The target is 7,8-dihydroneopterin aldolase from unclassified Candidatus Peregrinibacteria.

Target sequence: MDTIHIEDLMLSTCIGITDEERSKPQTVKISVWLRTDISKAAKTDDINDTIDYAEVAKQIQILGKQERKTIERFAEDISQMILQKFDTNDVSVSVRKYCLEETDSVAITIHRSLTS

Starting minibinder sequence: GESASEKIREFMRENFPPPSASSVSSMSAEEMKRRRETVKSMREYGEEELAKAGFDYDDLEGDDFVLLEFAAPDMEEFKRKAAALIELLKAAQ

The two are predicted to dock like this:
Amino acid sequence: MDTIHIEDLMLSTCIGITDEERSKPQTVKISVWLRTDISKAAKTDDINDTIDYAEVAKQIQILGKQERKTIERFAEDISQMILQKFDTNDVSVSVRKYCLEETDSVAITIHRSLTS
Amino acid sequence: GESASEKIREFMRENFPPPSASSVSSMSAEEMKRRRETVKSMREYGEEELAKAGFDYDDLEGDDFVLLEFAAPDMEEFKRKAAALIELLKAAQ
Repeated sequence: MDTIHIEDLMLSTCIGITDEERSKPQTVKISVWLRTDISKAAKTDDINDTIDYAEVAKQIQILGKQERKTIERFAEDISQMILQKFDTNDVSVSVRKYCLEETDSVAITIHRSLTS
Repeated sequence: GESASEKIREFMRENFPPPSASSVSSMSAEEMKRRRETVKSMREYGEEELAKAGFDYDDLEGDDFVLLEFAAPDMEEFKRKAAALIELLKAAQ
């Protein structure tokens, strides 16, 4: 199955376990893998025959306006939004946060697919 | 007191997360097709109700409606939350 990949969408969101951490926005990076068949759009050259990845990115940025404690919850919310609003039955989401001195970043990557 | 903007932020925080988030990953493709149709209907209803209230769905106020489309488990809850949010938006003018 073909994949549309949104790599490292940067956004600012209030996220963290403690109230102090959540009080200031943090930049996170979000990657998304949308499993979909691109064969029709490849023939028609028409955005209506594929998933509008710019709209996916916009919806993710809107979701980021809500506060959360964990990157796991943000990844779950993104995957559920995509499955509910876009024509794909299989999505992977990665959320990367830069919050520990001992490492460059921490990330969660989840995979969600609809059952038949 | 809270400003009108603070009341809207509190409302959005209280009405998030969506109650059905964990159950969506267990849905069949057919069940999800119906959910997508419901979410599209929420969008159409929300656009109309915002316009009636004098707001534009493409402005910042519309973003809160986009969040409610995701958060609401069904059309009944969406209509209830949308009405409450519109009252807060009117009070903020």

All structures and outcomes here are computed predictions, and none has been confirmed by experiment.

Trial 1. The binder's R36, in helix 2, hydrogen-bonds to the target's N89 and the backbone of L83, F86 and T88, pairs with D87, and packs against Q84 and F86. What's the binding verdict on R36L?

Prediction: Unfavorable, with weaker binding. Leucine only rests against target K85 and F86. It has neither charge nor side-chain hydrogen-bond donors, so losing the polar network probably explains the decline. R36 stays.

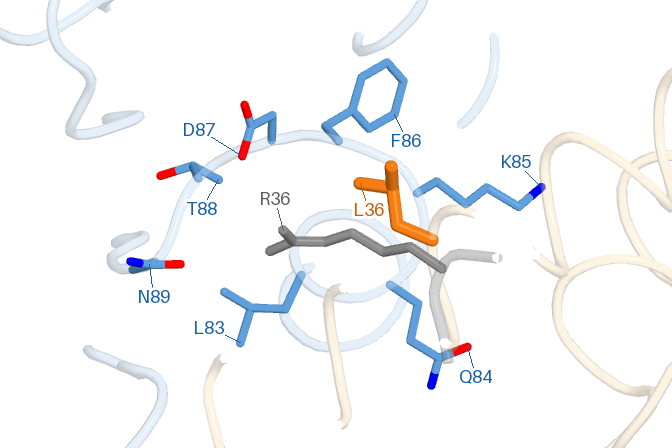
R36L beside target residues L83 through N89, with the old side chain gray, the new one orange and the target's residues blue. Throughout, dashed lines are the polar contacts of just the one model drawn; the discussion ignores those that don't recur across predictions.

Trial 2. The binder's M12 and R13, in helix 1, only graze target Q66. Keep, cut or indifferent: what's the call on M12L/R13E?

Prediction: Indifferent; binding is flat. The new residues also just brush Q66, which may be why even a charge reversal is tolerated. Neither is adopted.

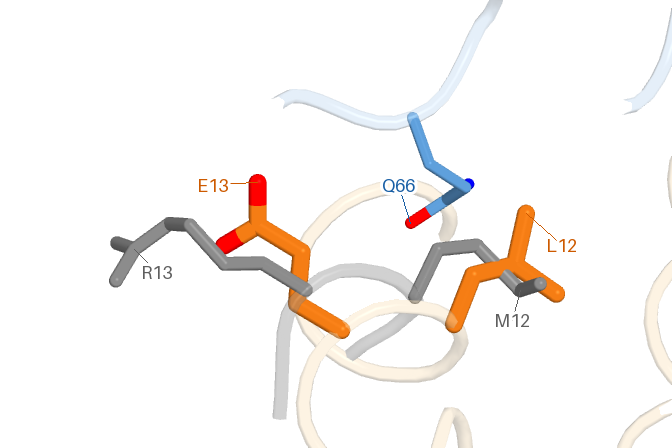
M12L and R13E near target Q66.

Trial 3. The binder's loop residue M27 makes glancing contact with target L114 and T115. Is M27Q good or bad news for binding?

Prediction: Good news. Glutamine hydrogen-bonds to target Q80 and packs against L114, while backbone hydrogen bonds form with T115. Its amide, which methionine lacks, plausibly anchors the loop. Elsewhere, binder M12 gains a backbone hydrogen bond with target Q66, and binder R13 a salt bridge with target E67. This becomes the best design so far.

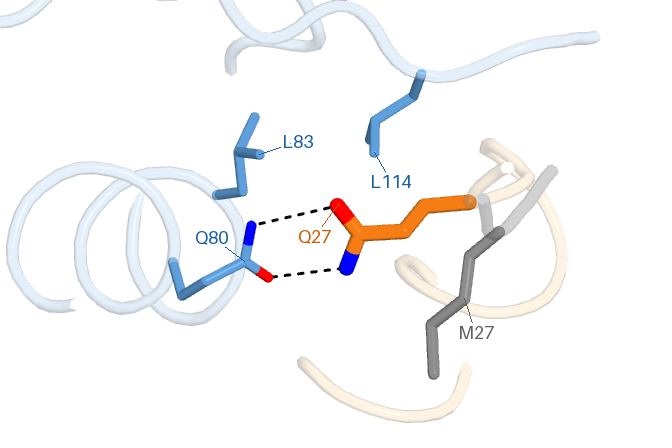
M27Q with target Q80, L83 and L114.

Trial 4. The binder's S5, in helix 1, has no lasting target contact, while A29, in helix 2, bonds backbone to backbone with target T115. Does S5E/A29R bind less or more avidly than the best design so far?

Prediction: About equally avidly. E5 makes no steady contact either. R29 retains the backbone bond and lies against target N89, L114, T115 and S116, but binder R36 loses its hydrogen bond to N89, perhaps offsetting the added packing. The pair is set aside.

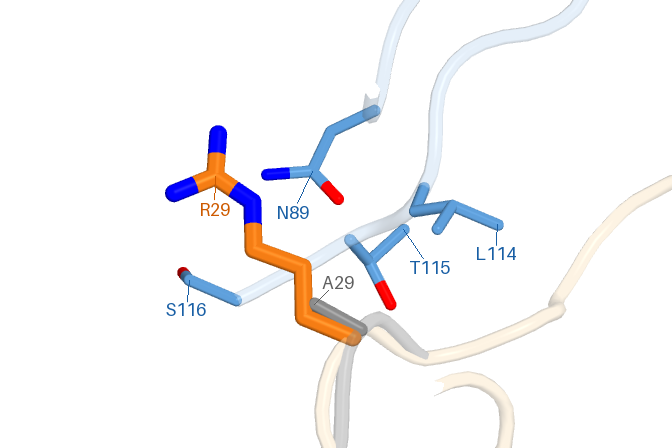
A29R with target N89, L114, T115 and S116.

Trial 5. The binder's loop residue F16 packs against target L63 and Q66. Does F16A improve binding over the best design so far?

Prediction: No, binding is on a par. A16 makes a backbone hydrogen bond with Q66. The new contacts of binder M12 and R13 disappear, while binder R43 and D58 form salt bridges with target E55 and K58. The ring appears dispensable, but the substitution is not retained here.

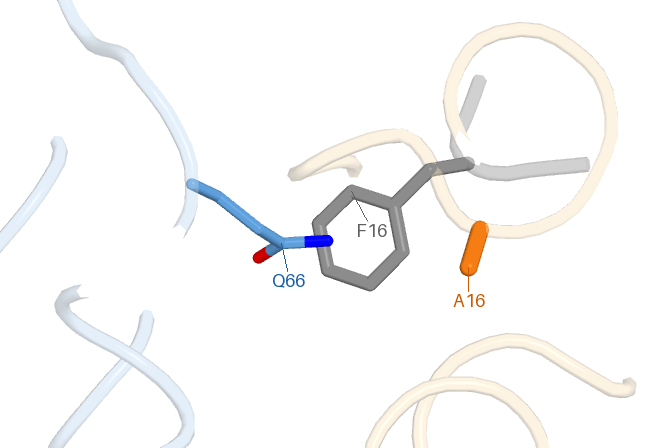
F16A near target Q66, with the old binder laid onto the new pose.

Trial 6. The binder's F16 lies against target L63 and Q66, R36 holds its network around target D87, and D63, in helix 3, packs on target I62 and pairs with K65. What's the verdict on F16V/R36P/D63R?

Prediction: Strongly unfavorable, with much weaker binding. The variant cannot be placed reliably on the target. Proline removes the arginine network and may distort helix 2, while R63 would face a like charge in K65. Their separate effects are unknown, and all three substitutions are dropped.

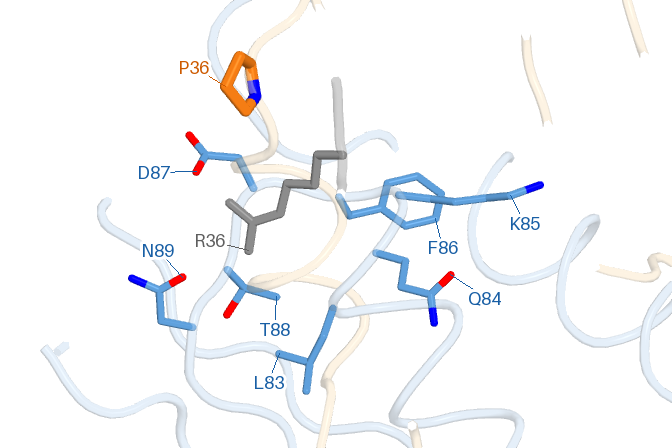
R36P beside target L83 through N89, with the variant laid onto the earlier design's pose.

Trial 7. The binder's F16 contacts target L63 and Q66, and Q27 engages target Q80, L114 and T115. What's the call on F16A/Q27M?

Prediction: Cut; binding worsens. A16 hardly reaches Q66, and M27 loses the hydrogen bonds to Q80 and T115. Since F16A alone was neutral, giving up the glutamine is the likely cause.

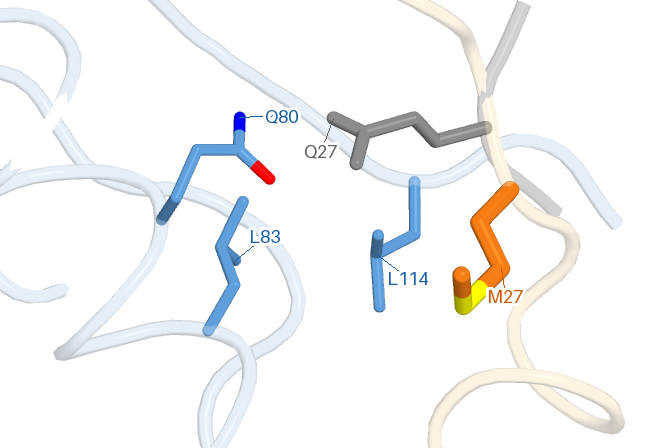
Q27M with target Q80, L83 and L114.

Trial 8. The binder's loop residue S25 has no stable contact, V39 in helix 2 packs against target K85, and L60 in helix 3 skims target K65. What news does S25R/V39I/L60D bring for binding?

Prediction: Neither good nor bad. R25 finds no partner, the larger I39 reaches target Q84 as well as K85, and D60 forms a salt bridge with K65. That lysine already pairs with binder D63, so another acid may add little. The best design so far stands.

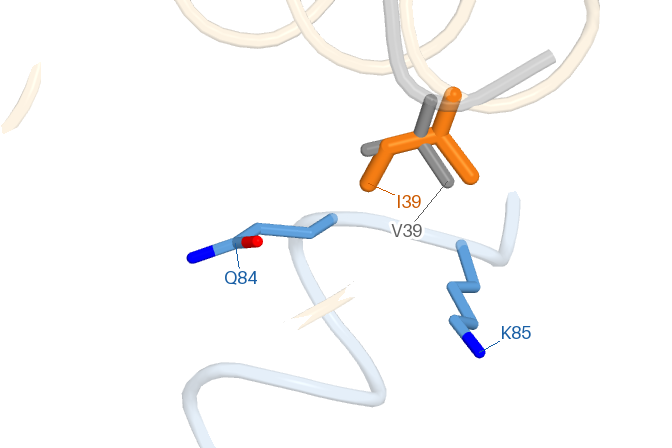
V39I with target Q84 and K85.

Trial 9. The binder's F16 rests on target L63 and Q66, its loop neighbor P18 grazes target R73, and A29 bonds to the backbone of target T115. Is F16N/P18G/A29D a less or more avid binder?

Prediction: Less avid. N16 makes a backbone hydrogen bond with Q66, G18 brushes target Q66 and D77, and D29 adds a hydrogen bond to target N89. However, binder Q27 loses its bond to target Q80, and the M12 and R13 contacts go too. Glycine may also loosen the loop, though no single cause is isolated. The set is discarded.

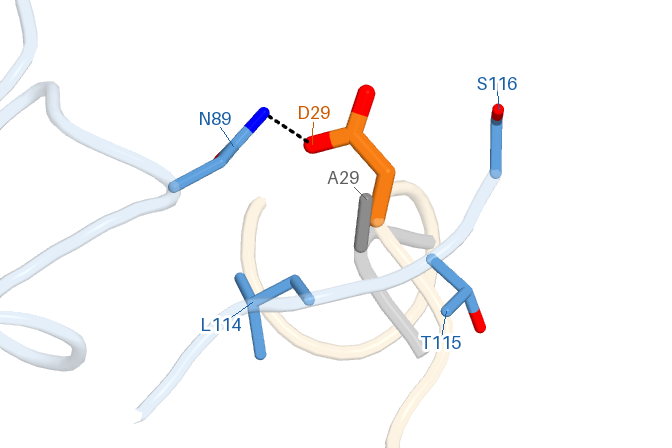
A29D with target N89, L114, T115 and S116.

Trial 10. The binder's loop residue S26 just touches target T115, D63 pairs with target K65, and F70, in helix 3, nestles among target L63, D77, Q80, M81 and Q84. Does S26N/D63I/F70R improve binding?

Prediction: No, binding declines sharply, and no dependable bound arrangement emerges. Plausibly, arginine fits poorly against the nonpolar L63 and M81, while isoleucine cannot replace the salt bridge. None of the three is kept.

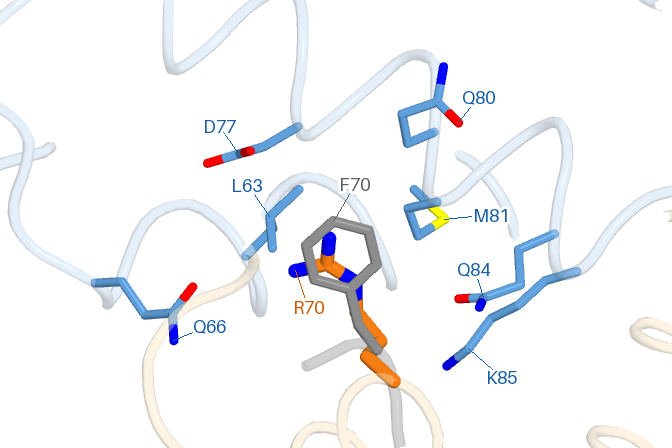
F70R with target L63, Q66, D77, Q80, M81, Q84 and K85.

Trial 11. The binder's F16, L67 in helix 3, and F70 all pack against target L63, with L67 also touching target I62 and Q66. What's the verdict on F16Y/L67Q/F70W?

Prediction: Strongly unfavorable, with much weaker binding. The model finds no trustworthy placement. Glutamine brings polarity to a nonpolar patch and the larger rings may crowd it, but these explanations cannot be separated. The variant is dropped.

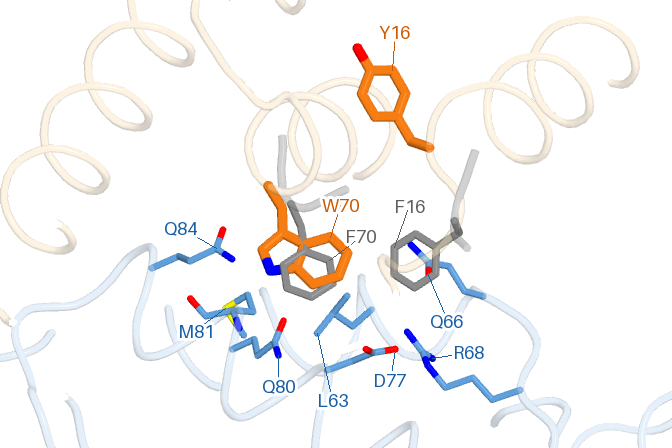
F70W and F16Y with target L63, Q66, R68, D77, Q80, M81 and Q84.

Trial 12. The binder's S5 has no steady partner, F16 touches target L63 and Q66, and Q27 hydrogen-bonds to target Q80 and T115. What's the call on S5E/F16A/Q27M?

Prediction: Cut; binding worsens. Neither E5 nor A16 holds a contact, and M27 merely brushes target L114. The result echoes trial 7 and again points to the value of glutamine.

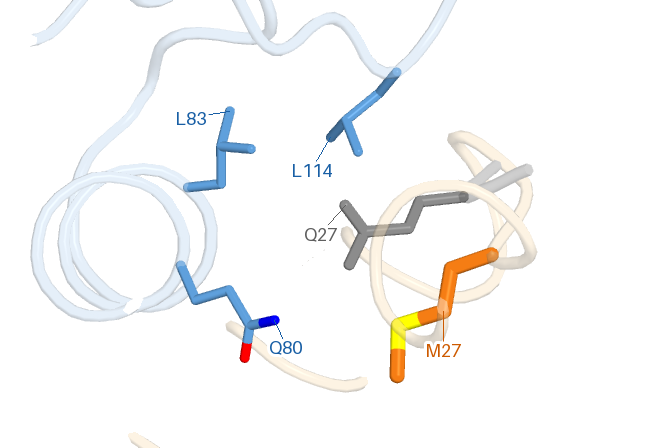
Q27M beside target Q80, L83 and L114.

Trial 13. The binder's F16 packs against target L63 and Q66, P18 skims target R73, and R43, in helix 2, sits near the like charge of target K85. Is F16M/P18L/R43L good or bad news for binding?

Prediction: Neither. M16 packs on Q66, L18 packs on R73, and L43 has no lasting contact. Relief of the charge repulsion might balance the lost L63 contact, or each may matter little. Nothing is carried forward.

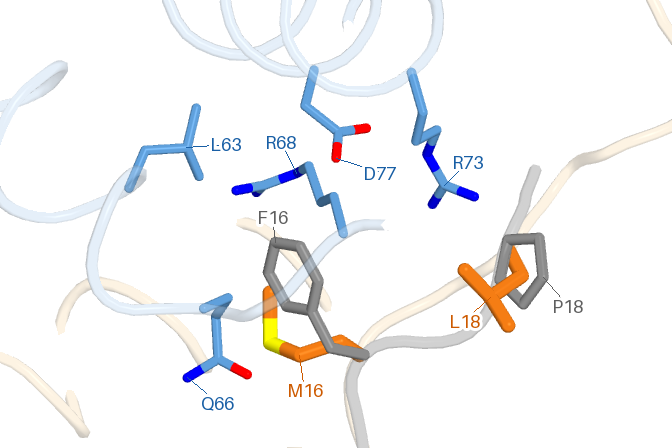
F16M and P18L with target L63, Q66, R68, R73 and D77.

Trial 14. The binder's A29 bonds to the backbone of target T115, and V66, in helix 3, packs against target I62. Does A29R/V66S bind less or more avidly?

Prediction: More avidly. R29 keeps the backbone bond and packs against target N89, L114 and T115. S66 still touches I62 and gains a backbone hydrogen bond with target K85. A29R brought no gain alongside S5E, which hints that the small polar serine matters, though it is never tested alone. Both substitutions join the best design so far.

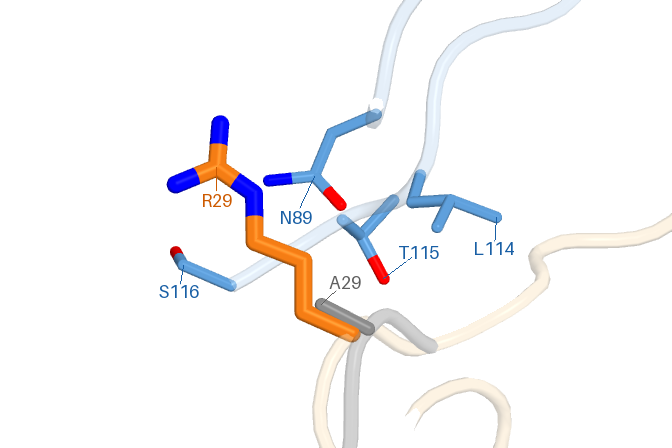
A29R beside target N89, L114, T115 and S116.

Trial 15. The binder's R29 lies against target N89, L114 and T115, while D63 and E69, in helix 3, form salt bridges with target K65 and K85 respectively. Does R29M/D63Q/E69F improve binding?

Prediction: No, binding falls steeply. M29 preserves the arginine's contacts, but Q63 scarcely touches target I62 and K65, and F69 only packs against K85. Binder V39 and S66 also lose their packing. Removing both salt bridges is the likeliest explanation, and the variant is discarded.

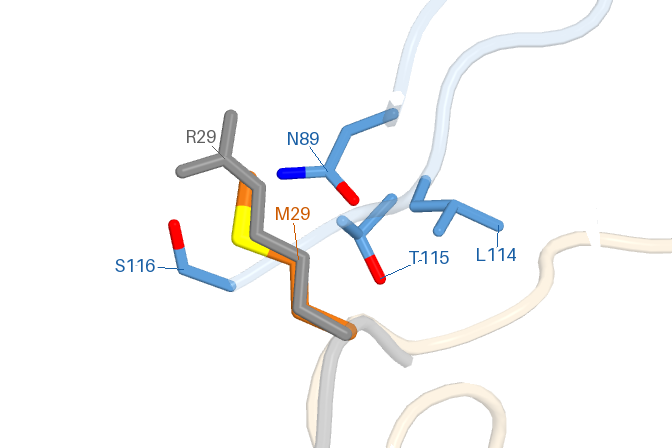
R29M with target N89, L114, T115 and S116.

Trial 16. The binder's F16 now packs against target L63, Q66 and R68, the backbone of loop residue P17 hydrogen-bonds to target R73, and S25 has no steady partner. What's the verdict on F16A/P17E/S25R?

Prediction: Favorable, with stronger binding. A16 makes a backbone hydrogen bond with Q66, E17 only grazes it, and R25 remains unengaged. Binder P18 takes up the backbone bond to R73 and packs against target Q66 and D77, while binder P19 loses its packing on R73. The loop may be settling into a better fit, but no one substitution can take the credit. All three enter the best design so far.

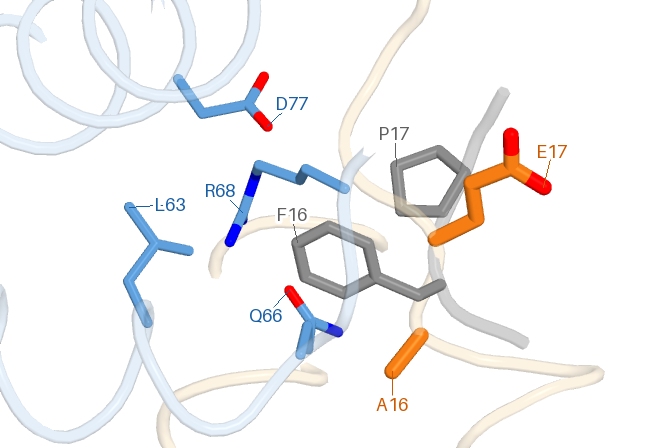
F16A and P17E with target L63, Q66, R68 and D77.

Trial 17. The binder's Q27 engages target Q80, L114 and T115, D63 pairs with target K65, and L67 packs against target I62, L63 and Q66. What's the call on Q27E/D63N/L67M?

Prediction: Cut; binding worsens greatly. E27 keeps the backbone bonds with T115 but loses Q80 and L114, N63 lacks the salt bridge, and M67 no longer packs on L63. Each substitution looks conservative, yet each removes a specific contact, and these losses probably add up.

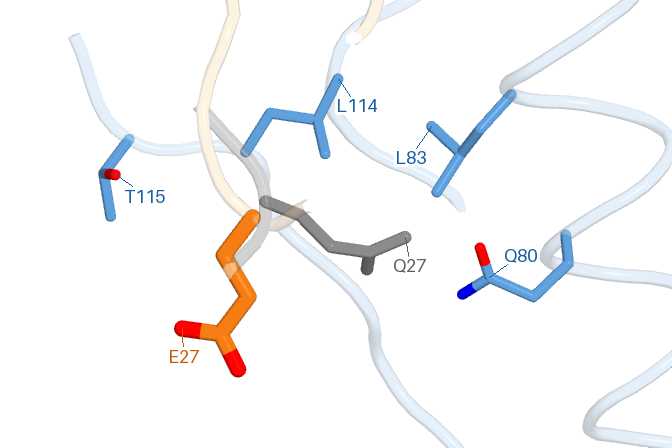
Q27E with target Q80, L83, L114 and T115.

Trial 18. The binder's E61, in helix 3, has no persistent target contact. Is E61A good or bad news for binding?

Prediction: Neither. Alanine is equally uninvolved, which probably explains the flat result, although binder S66 loses a hydrogen bond it has been making with target Q59. E61 stays.

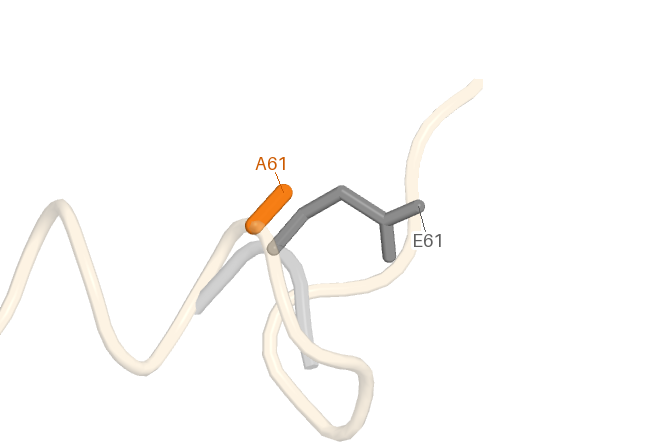
E61A, with no target residue close enough to be drawn.

The overall best design comes from trial 16 and carries F16A/P17E/S25R/M27Q/A29R/V66S. It is predicted to bind far better than the starting design, with a confidently modelled interface.

Final sequence: GESASEKIREFMRENAEPPSASSVRSQSREEMKRRRETVKSMREYGEEELAKAGFDYDDLEGDDFSLLEFAAPDMEEFKRKAAALIELLKAAQ

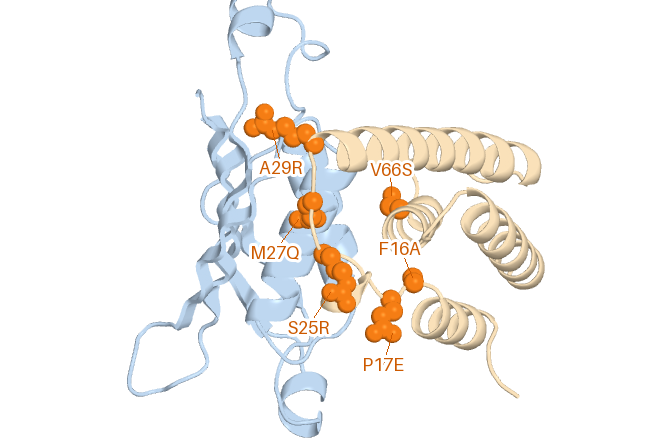
The whole final complex, with the target pale blue, the binder pale orange and the side chains that differ from the start as orange spheres.

Against this target, the predictions favor nonpolar packing surrounded by well-matched polar contacts. The clearest evidence supports arginine at binder position 36, for the target's D87, N89 and nearby backbone, and glutamine at 27, for target Q80, L114 and T115. Binder L67 and F70 cover the patch around target I62, L63 and M81, while acids at binder 63 and 69 meet target K65 and K85. Every variant altering any of these last four positions fares much worse, although always with other substitutions present. Binder M32, R35 and V39 add contacts along target L83 to K85, but their importance is not isolated.

The predictions also favor R29 together with S66, and A16 together with E17 and R25, as combinations. Position 16 needs no aromatic ring, and positions 5 and 61, which make no steady contact, appear tolerant. The models argue against replacing R36 or Q27 with nonpolar side chains, removing the acids that face the target's lysines, or putting polar or bulkier residues in place of L67 and F70.